The target is a virion structural protein from an unclassified Caudoviricetes virus, possibly a single domain of it.

Target sequence: MNIQTNVLLECGYRDGDKNKSIAIYRFEQTLPGRDLSYFAVSSIDPKEDLDKFLVYAKFFNTRSVSTAYLHAFMKYDSGQDFTEQDYHDMNVGKCYEELLADV

Starting binder sequence: MSEEELERLALLKFLRMIARAIKKRGEDGEVDFWFRSYTISADGRIRVKDDTIYITETVRRPDGSSDNYEVVEKLP

Modelled complex:
Amino acid sequence: MNIQTNVLLECGYRDGDKNKSIAIYRFEQTLPGRDLSYFAVSSIDPKEDLDKFLVYAKFFNTRSVSTAYLHAFMKYDSGQDFTEQDYHDMNVGKCYEELLADV
Amino acid sequence: MSEEELERLALLKFLRMIARAIKKRGEDGEVDFWFRSYTISADGRIRVKDDTIYITETVRRPDGSSDNYEVVEKLP
């Protein structure tokens, strides 16, 4: 599996005994006859658990949209109320299976 | 908007989100935070006491420069 991930932005905070973090990655994968290049957002480190990362990460064509997702996700994770824009931002990204189907 | 401006906005939204998360707990609290991007690296602390938010942070840039900020905001 020819997957490369590079951290573009990472943030987090320590809340009591728990660390909460999330990152935006440049995601690249070489497949037969094609290459994938996306911005991926996940709280799972692909170097620690690539399979889990692929299951839960969200993928985006642009960095600005991936940043909007990151903010909406952190807002959700902290239990804050969602605006209509937040709902939109949470639903723009694709899962990994959808990337494979788009070719 | 430039990449640096987008990352600065991302940092600001992140800090506001942390402050709100502390306030939702309903008591005084303090968290350490960190933010890493290509254009800036920030470390700091957010403290909520008596409906006031205190933020201290150091922001570092690739050219080796850094700035320290102290922000005090009152919650409505």

The structures and binding effects described here, however plausible, are computed predictions rather than measurements.

## Variant 1: positions 17, 18 and 35

The binder receives asparagine in place of Met17 and methionine in place of Ile18, both in its first helix, and histidine in place of Phe35 in its first strand. Met17 lies against the target's His71, Met74 and Lys75 and makes a backbone hydrogen bond with its Gln80. Ile18 meets the target's Tyr13, and Phe35 covers its Leu9 and Cys11.

Following these substitutions, predicted binding is reduced, so the starting design remains the running best. Met18 and His35 keep the old partners, but Asn17 touches only the target's Lys75 and Gln80, and the binder's Lys13 and Phe14 also lose contacts. Poorer nonpolar packing is a plausible cause, though no single substitution can be blamed.

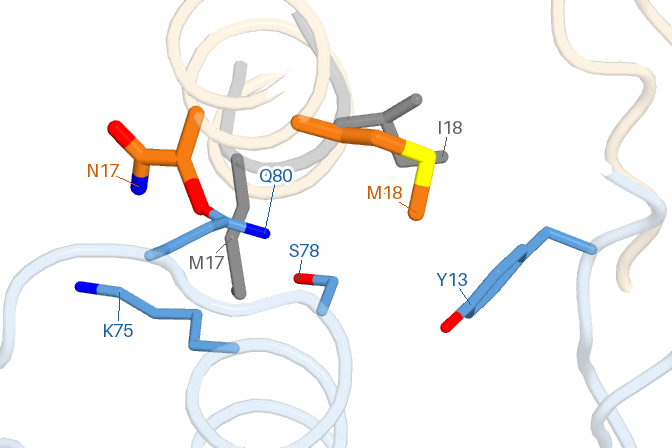
Asparagine in place of Met17 and methionine in place of Ile18, with old side chains gray (overlaid on the new pose), new ones orange, and the target's Tyr13, Lys75, Ser78 and Gln80 blue. Each close-up shows one of several predicted models, with close polar atoms joined by dashes; the discussion ignores those that don't recur across predictions.

## Variant 2: position 20

Isoleucine goes in place of the binder's Arg20, a helix residue resting against Gln80 in a target loop.

The substitution is predicted to be roughly neutral for affinity and is not kept. Ile20 makes the same contact, which suggests that it needs no positive charge.

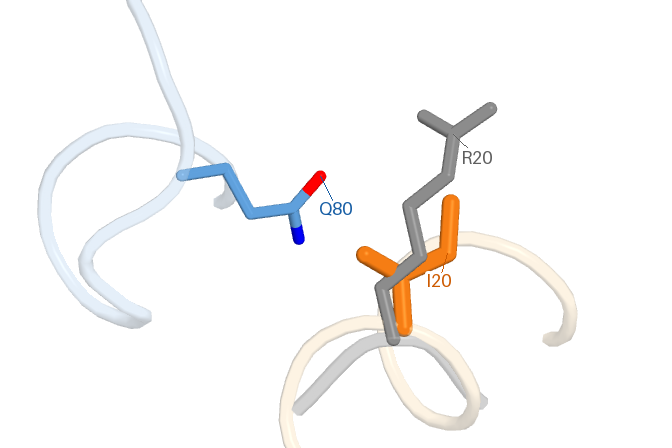
Isoleucine in place of Arg20, beside the target's Gln80.

## Variant 3: positions 21, 35 and 38

This variant has valine in place of Ala21, proline in place of Phe35 and tryptophan in place of Tyr38. Ala21, in the helix, grazes the target's Tyr13, Ser78 and Gln80. Phe35 covers its Leu9 and Cys11, while Tyr38, in a loop, brushes its Leu8.

My read on the prediction: probably a large loss in affinity. The binder cannot be placed reliably, so there are no new contacts to interpret. Proline is a natural suspect because it distorts strands, but either bulkier replacement could also contribute.

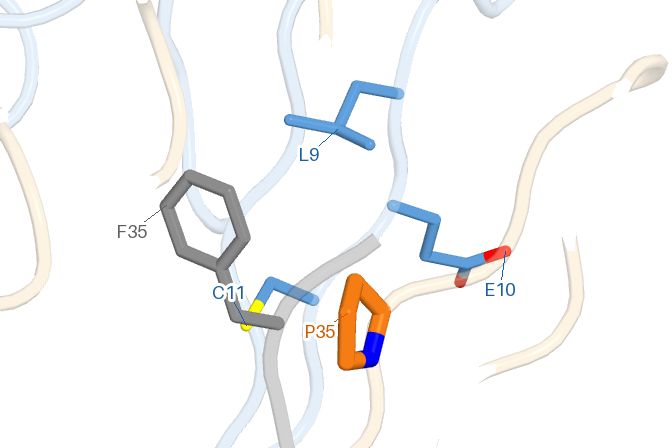
Proline in place of Phe35, with the target's Leu9, Glu10 and Cys11.

## Variant 4: position 35

Tyrosine in place of Phe35 adds a hydroxyl to the binder ring that covers the target's Leu9 and Cys11.

Computed for this variant: essentially unaltered binding, so phenylalanine stays. Tyr35 keeps both contacts, suggesting that either ring serves. The salt bridge from the binder's Glu3 to the target's Arg63 disappears without evident cost.

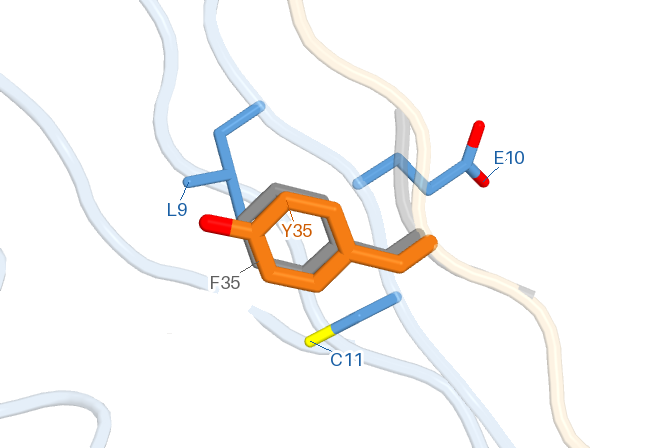
Tyrosine in place of Phe35, with the target's Leu9, Glu10 and Cys11.

## Variant 5: position 36

Here the binder has glutamine in place of Arg36, whose backbone hydrogen-bonds to that of Glu10 in the target's strand.

The predicted affinity, set against the running best, comes out behind. The backbone bond survives, while the binder's Lys24 loses touch with the target's Gly79. Arginine may offer a useful attraction to the acidic Glu10, although the contacts do not establish this.

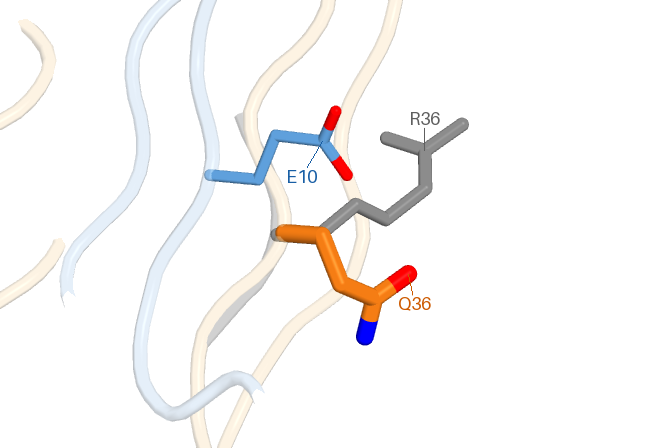
Glutamine in place of Arg36, beside the target's Glu10.

## Variant 6: positions 20, 32 and 35

The substitutions are tyrosine in place of Arg20, glutamine in place of Asp32 and serine in place of Phe35. Arg20 touches the target's Gln80, Asp32 pairs backbone to backbone with its Arg14, and Phe35 covers its Leu9 and Cys11.

Following these changes, predicted binding is greatly reduced. Tyr20 and Gln32 preserve their contacts, but Ser35 no longer reaches the target's Leu9. The binder's Met17, Lys24 and Trp34 also lose interactions, though its Arg36 gains a salt bridge to the target's Glu10. Removing the ring may loosen the interface, but its effect cannot be separated from the other two.

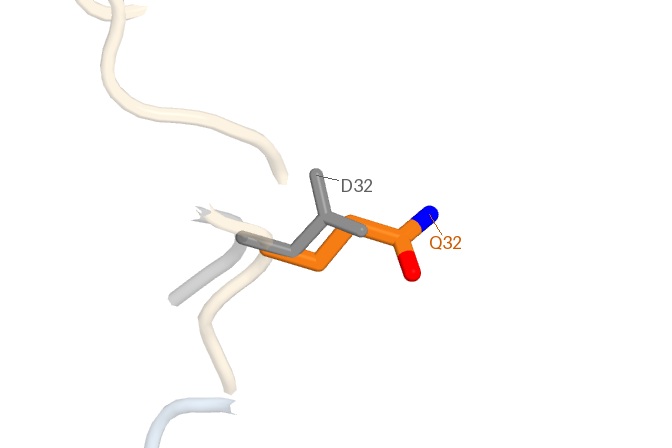
Glutamine in place of Asp32, with no target residue near enough to be drawn.

## Variant 7: position 13

Glutamate in place of Lys13 reverses the charge of a binder helix residue that leans on the target's His71.

The substitution is computed to be about neutral for affinity and is set aside. Glu13 keeps the contact and adds a hydrogen bond to that histidine. An exposed hydrogen bond often gains little, since water is an equally good partner.

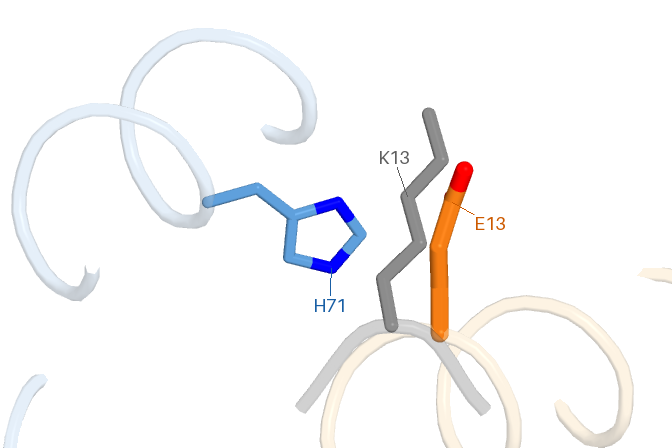
Glutamate in place of Lys13, beside the target's His71.

## Variant 8: position 14

Leucine goes in place of Phe14, whose ring extends from the binder's helix onto Cys11, Gly12 and Tyr13 of the target's strand.

Here is my read on the prediction: probably a loss in affinity. Leu14 keeps the target's Cys11 and picks up its Met74, but gives up Gly12 and Tyr13. The binder's Met17 loses that same Met74, while its Ala21 meets the target's Ser78. Glycine leaves the target's backbone exposed, and a flat ring likely covers it better than a branched chain.

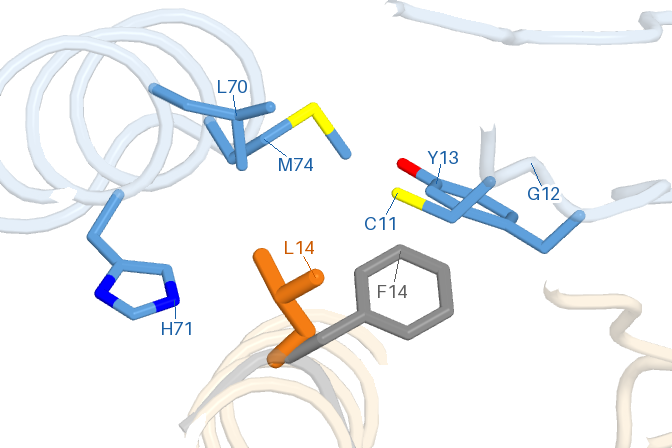
Leucine in place of Phe14, among the target's Cys11, Gly12, Tyr13, His71 and Met74.

## Variant 9: position 3

Glutamine in place of Glu3 removes a charge near the start of the binder's helix, where it forms a salt bridge with the target's Arg63.

Computed for this change: binding about as before, and the running best stands. Gln3 only skims the arginine. The bridge seems dispensable, perhaps because the binder's Glu7 also pairs with that residue.

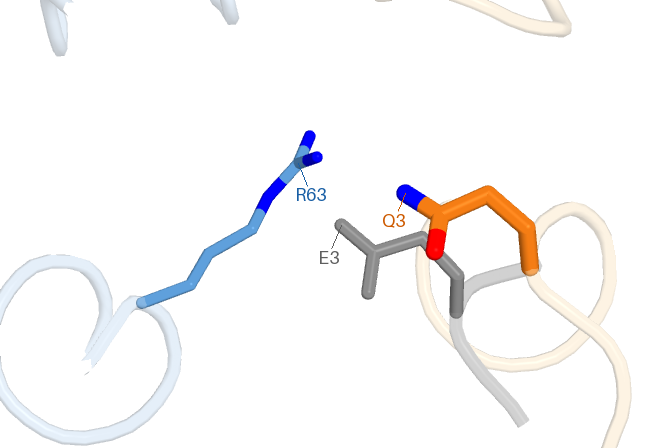
Glutamine in place of Glu3, near the target's Arg63.

## Variant 10: positions 31, 35 and 36

The binder's strand takes alanine in place of Val31, alanine in place of Phe35 and lysine in place of Arg36. Val31 touches the target's Tyr13, Arg14 and Asp15, Phe35 covers its Leu9 and Cys11, and Arg36 pairs with its Glu10 backbone.

Against the running best, the modelled affinity comes out behind. Lys36 holds the backbone bond, but Ala31 retains only the target's Asp15, and Ala35 only its Cys11. Uncovering the target's Leu9 may again matter, though no substitution is isolated.

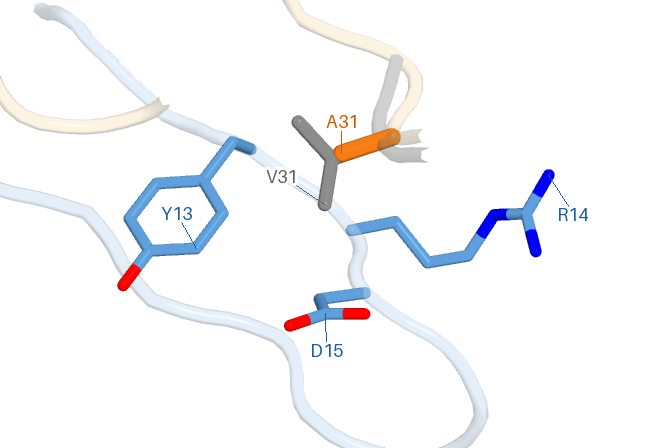
Alanine in place of Val31, with the target's Tyr13, Arg14 and Asp15.

## Variant 11: position 34

Isoleucine goes in place of Trp34. This binder strand residue spreads over the target's Glu10, Cys11, Gly12 and Ser21 and shares a backbone hydrogen bond with that glycine.

Following the substitution, predicted binding falls sharply. Ile34 keeps the backbone bond but touches only the glycine, and a new contact between the binder's Tyr38 and the target's Leu8 does not compensate. Strand pairing alone appears insufficient without the broad indole ring lying across it.

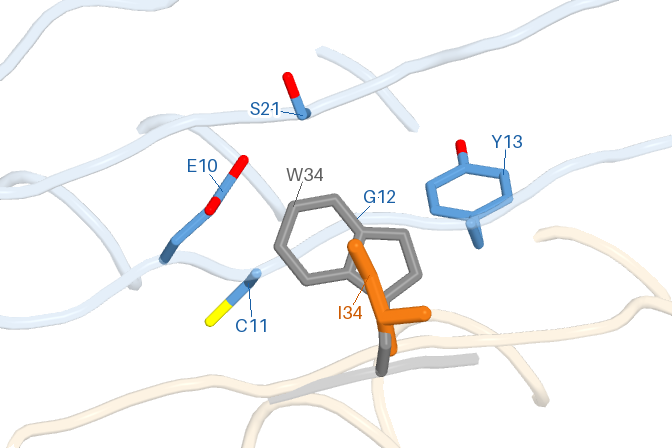
Isoleucine in place of Trp34, with the target's Glu10, Cys11, Gly12, Tyr13 and Ser21.

## Variant 12: position 31

This variant has serine in place of Val31, the binder strand residue that sits against the target's Tyr13, Arg14 and Asp15.

The substitution is predicted to enhance affinity, and the variant becomes the running best. Ser31 trades that packing for a hydrogen bond to the backbone of the target's Arg14, and the binder's Phe33 now meets the target's Tyr13. A small hydroxyl probably suits this polar end of the strand pairing better than valine's methyl groups.

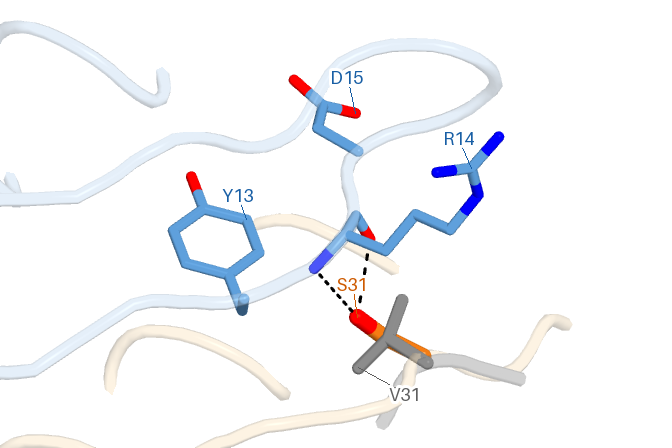
Serine in place of Val31, with the target's Tyr13, Arg14 and Asp15.

## Variant 13: position 38

Glutamate goes in place of Tyr38, the binder loop residue that makes only glancing contact with the target's Leu8.

My reading of the prediction: probably no real difference, so tyrosine stays. Glu38 forms a salt bridge with the target's Arg63. That arginine already has acidic partners, so another may add little.

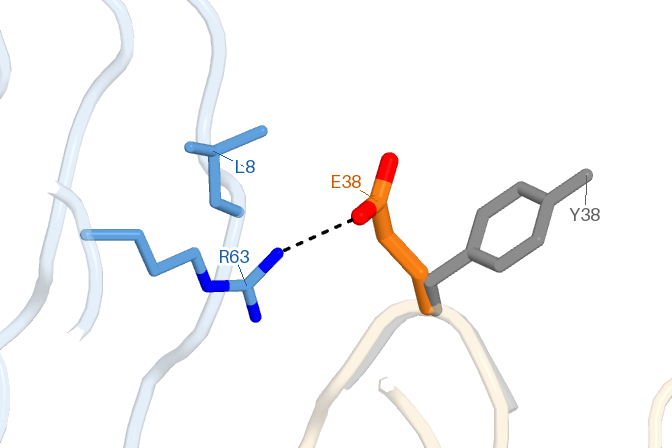
Glutamate in place of Tyr38, with the target's Leu8 and Arg63.

## Variant 14: position 37

Alanine in place of Ser37 removes a hydroxyl from the binder's strand, where the serine lightly touches the target's Leu8 and Leu9.

Computed for this variant: weaker binding, so it is dropped. Ala37 settles against the target's Leu9, but the binder's Glu7 loses its salt bridge to the target's Arg63. In this setting, that loss may outweigh the added packing.

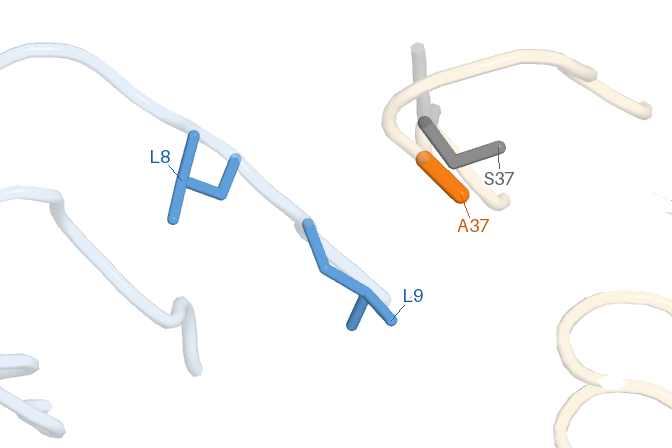
Alanine in place of Ser37, with the target's Leu8 and Leu9.

## Variant 15: position 35

The binder now tries methionine in place of Phe35, over the target's Leu9 and Cys11.

Its predicted affinity trails that of the running best. Met35 reaches both residues and the binder's Glu7 joins it on Leu9, but the binder's Trp34 loses the target's Cys11. Since tyrosine is tolerated here, a rigid aromatic ring seems to matter beyond nonpolar character alone.

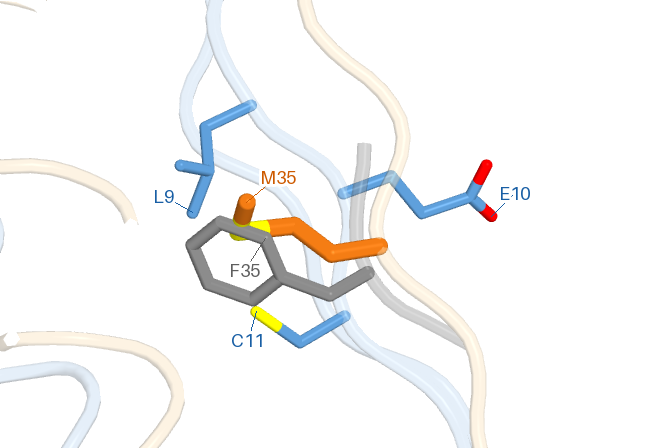
Methionine in place of Phe35, with the target's Leu9, Glu10 and Cys11.

## Variant 16: positions 13, 17 and 38

This variant combines arginine in place of Lys13, isoleucine in place of Met17 and glutamate in place of Tyr38. Lys13 leans on the target's His71, and Tyr38 brushes its Leu8. Met17 currently touches the target's Met74 and Lys75 and makes the backbone hydrogen bond with its Gln80.

Following these substitutions, predicted binding is enhanced, and all three enter the running best. Arg13 stays on the target's His71, Ile17 adds that histidine to methionine's contacts, and Glu38 bridges to the target's Arg63. Glu38 alone was neutral, which points toward the helix substitutions or the combination. Isoleucine may fit the target's helix more snugly, but it is never tested alone.

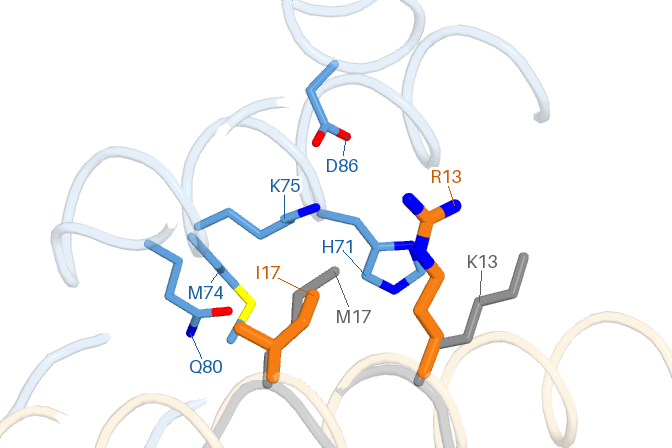
Arginine in place of Lys13 and isoleucine in place of Met17, with the target's His71, Met74, Lys75, Gln80 and Asp86.

## Variant 17: position 14

Aspartate goes in place of the binder's Phe14, which now lies against the target's Cys11, Gly12 and Met74.

The substitution is expected to reduce affinity. Asp14 hydrogen-bonds to the target's His71 and still touches its Met74, but leaves its strand uncovered. The binder's Glu3, Ala10 and Trp34 lose interactions too. As with leucine, the missing ring is the likely problem, here with a charge placed in largely nonpolar surroundings.

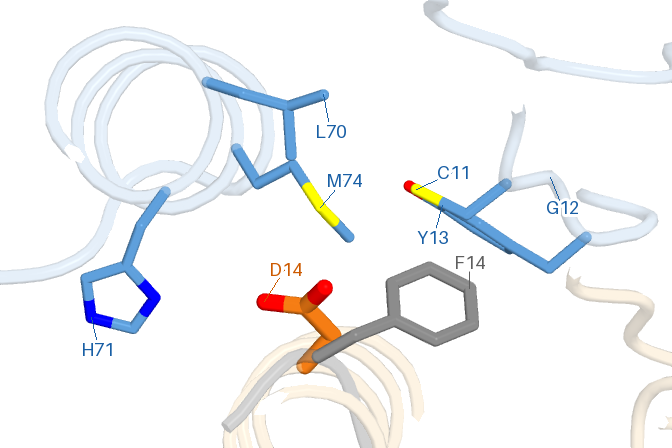
Aspartate in place of Phe14, among the target's Cys11, Gly12, Tyr13, His71 and Met74.

## Variant 18: position 38

Aspartate in place of Glu38 shortens the binder side chain that forms a salt bridge with the target's Arg63.

My read on this prediction: probably little change in affinity, and glutamate is retained. Asp38 only grazes the target's Leu8 and Arg63, again suggesting that this bridge contributes little by itself here.

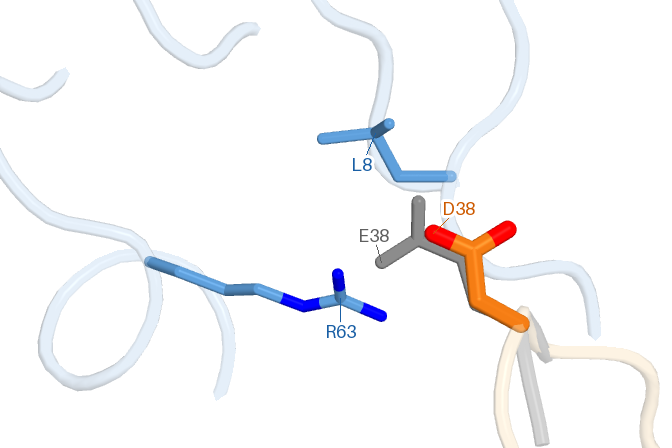
Aspartate in place of Glu38, with the target's Leu8 and Arg63.

## Variant 19: position 37

Alanine goes in place of Ser37 again, now in a binder carrying Arg13, Ile17 and Glu38. The serine still just brushes the target's Leu8 and Leu9.

Computed this time: tighter binding, making this the running best. As before, Ala37 meets the target's Leu9 and the binder's Glu7 loses the target's Arg63. The binder's Arg13 also comes close to the target's like-charged Lys75. Perhaps Glu38 now covers for the lost salt bridge, letting the packing pay off, though that is unproven. A substitution's predicted effect can reverse when the rest of the binder changes.

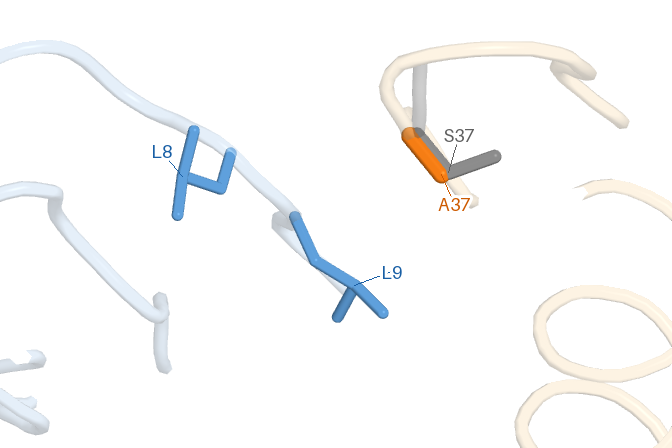
Alanine in place of Ser37, beside the target's Leu8 and Leu9.

## The overall best design

Variant 19 is the best overall, carrying Arg13, Ile17, Ser31, Ala37 and Glu38. It is predicted to bind far better than the starting design, with a confidently modelled interface.

Final binder sequence: MSEEELERLALLRFLRIIARAIKKRGEDGESDFWFRAETISADGRIRVKDDTIYITETVRRPDGSSDNYEVVEKLP

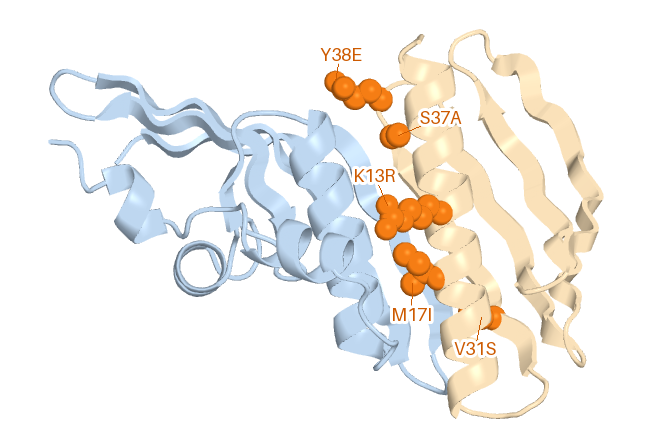
The whole final complex, with the target pale blue, the binder pale orange and the side chains that differ from the start as orange spheres.

## What this target wants from a binder

The predictions favor a binder strand that pairs with the target's strand, through backbone hydrogen bonds from positions 32, 34, 36 and 38 to the target's Arg14, Gly12, Glu10 and Leu8. Aromatic side chains appear to carry this interface: the binder's Trp34 and Phe14 over the region around the target's Gly12, and phenylalanine or tyrosine at 35 over its Leu9. Serine is favored at 31 for its hydrogen bond, and arginine over glutamine at 36. Alanine at 37 helps only in the later design that includes Glu38.

On the binder's helix, the best design sets nonpolar Ile17 against the target's His71, Met74 and Lys75, with Arg13 touching that histidine and bridging to the target's Asp86. Positions 3, 13, 20 and 38 each tolerate a change of charge. Acidic residues near the target's Arg63 seem useful collectively, though single bridges can often be spared.

The changes to avoid, by these predictions, are replacing the rings at 14, 34 and 35 with smaller or more flexible side chains and, less certainly, putting proline in the pairing strand or a short polar residue at 17.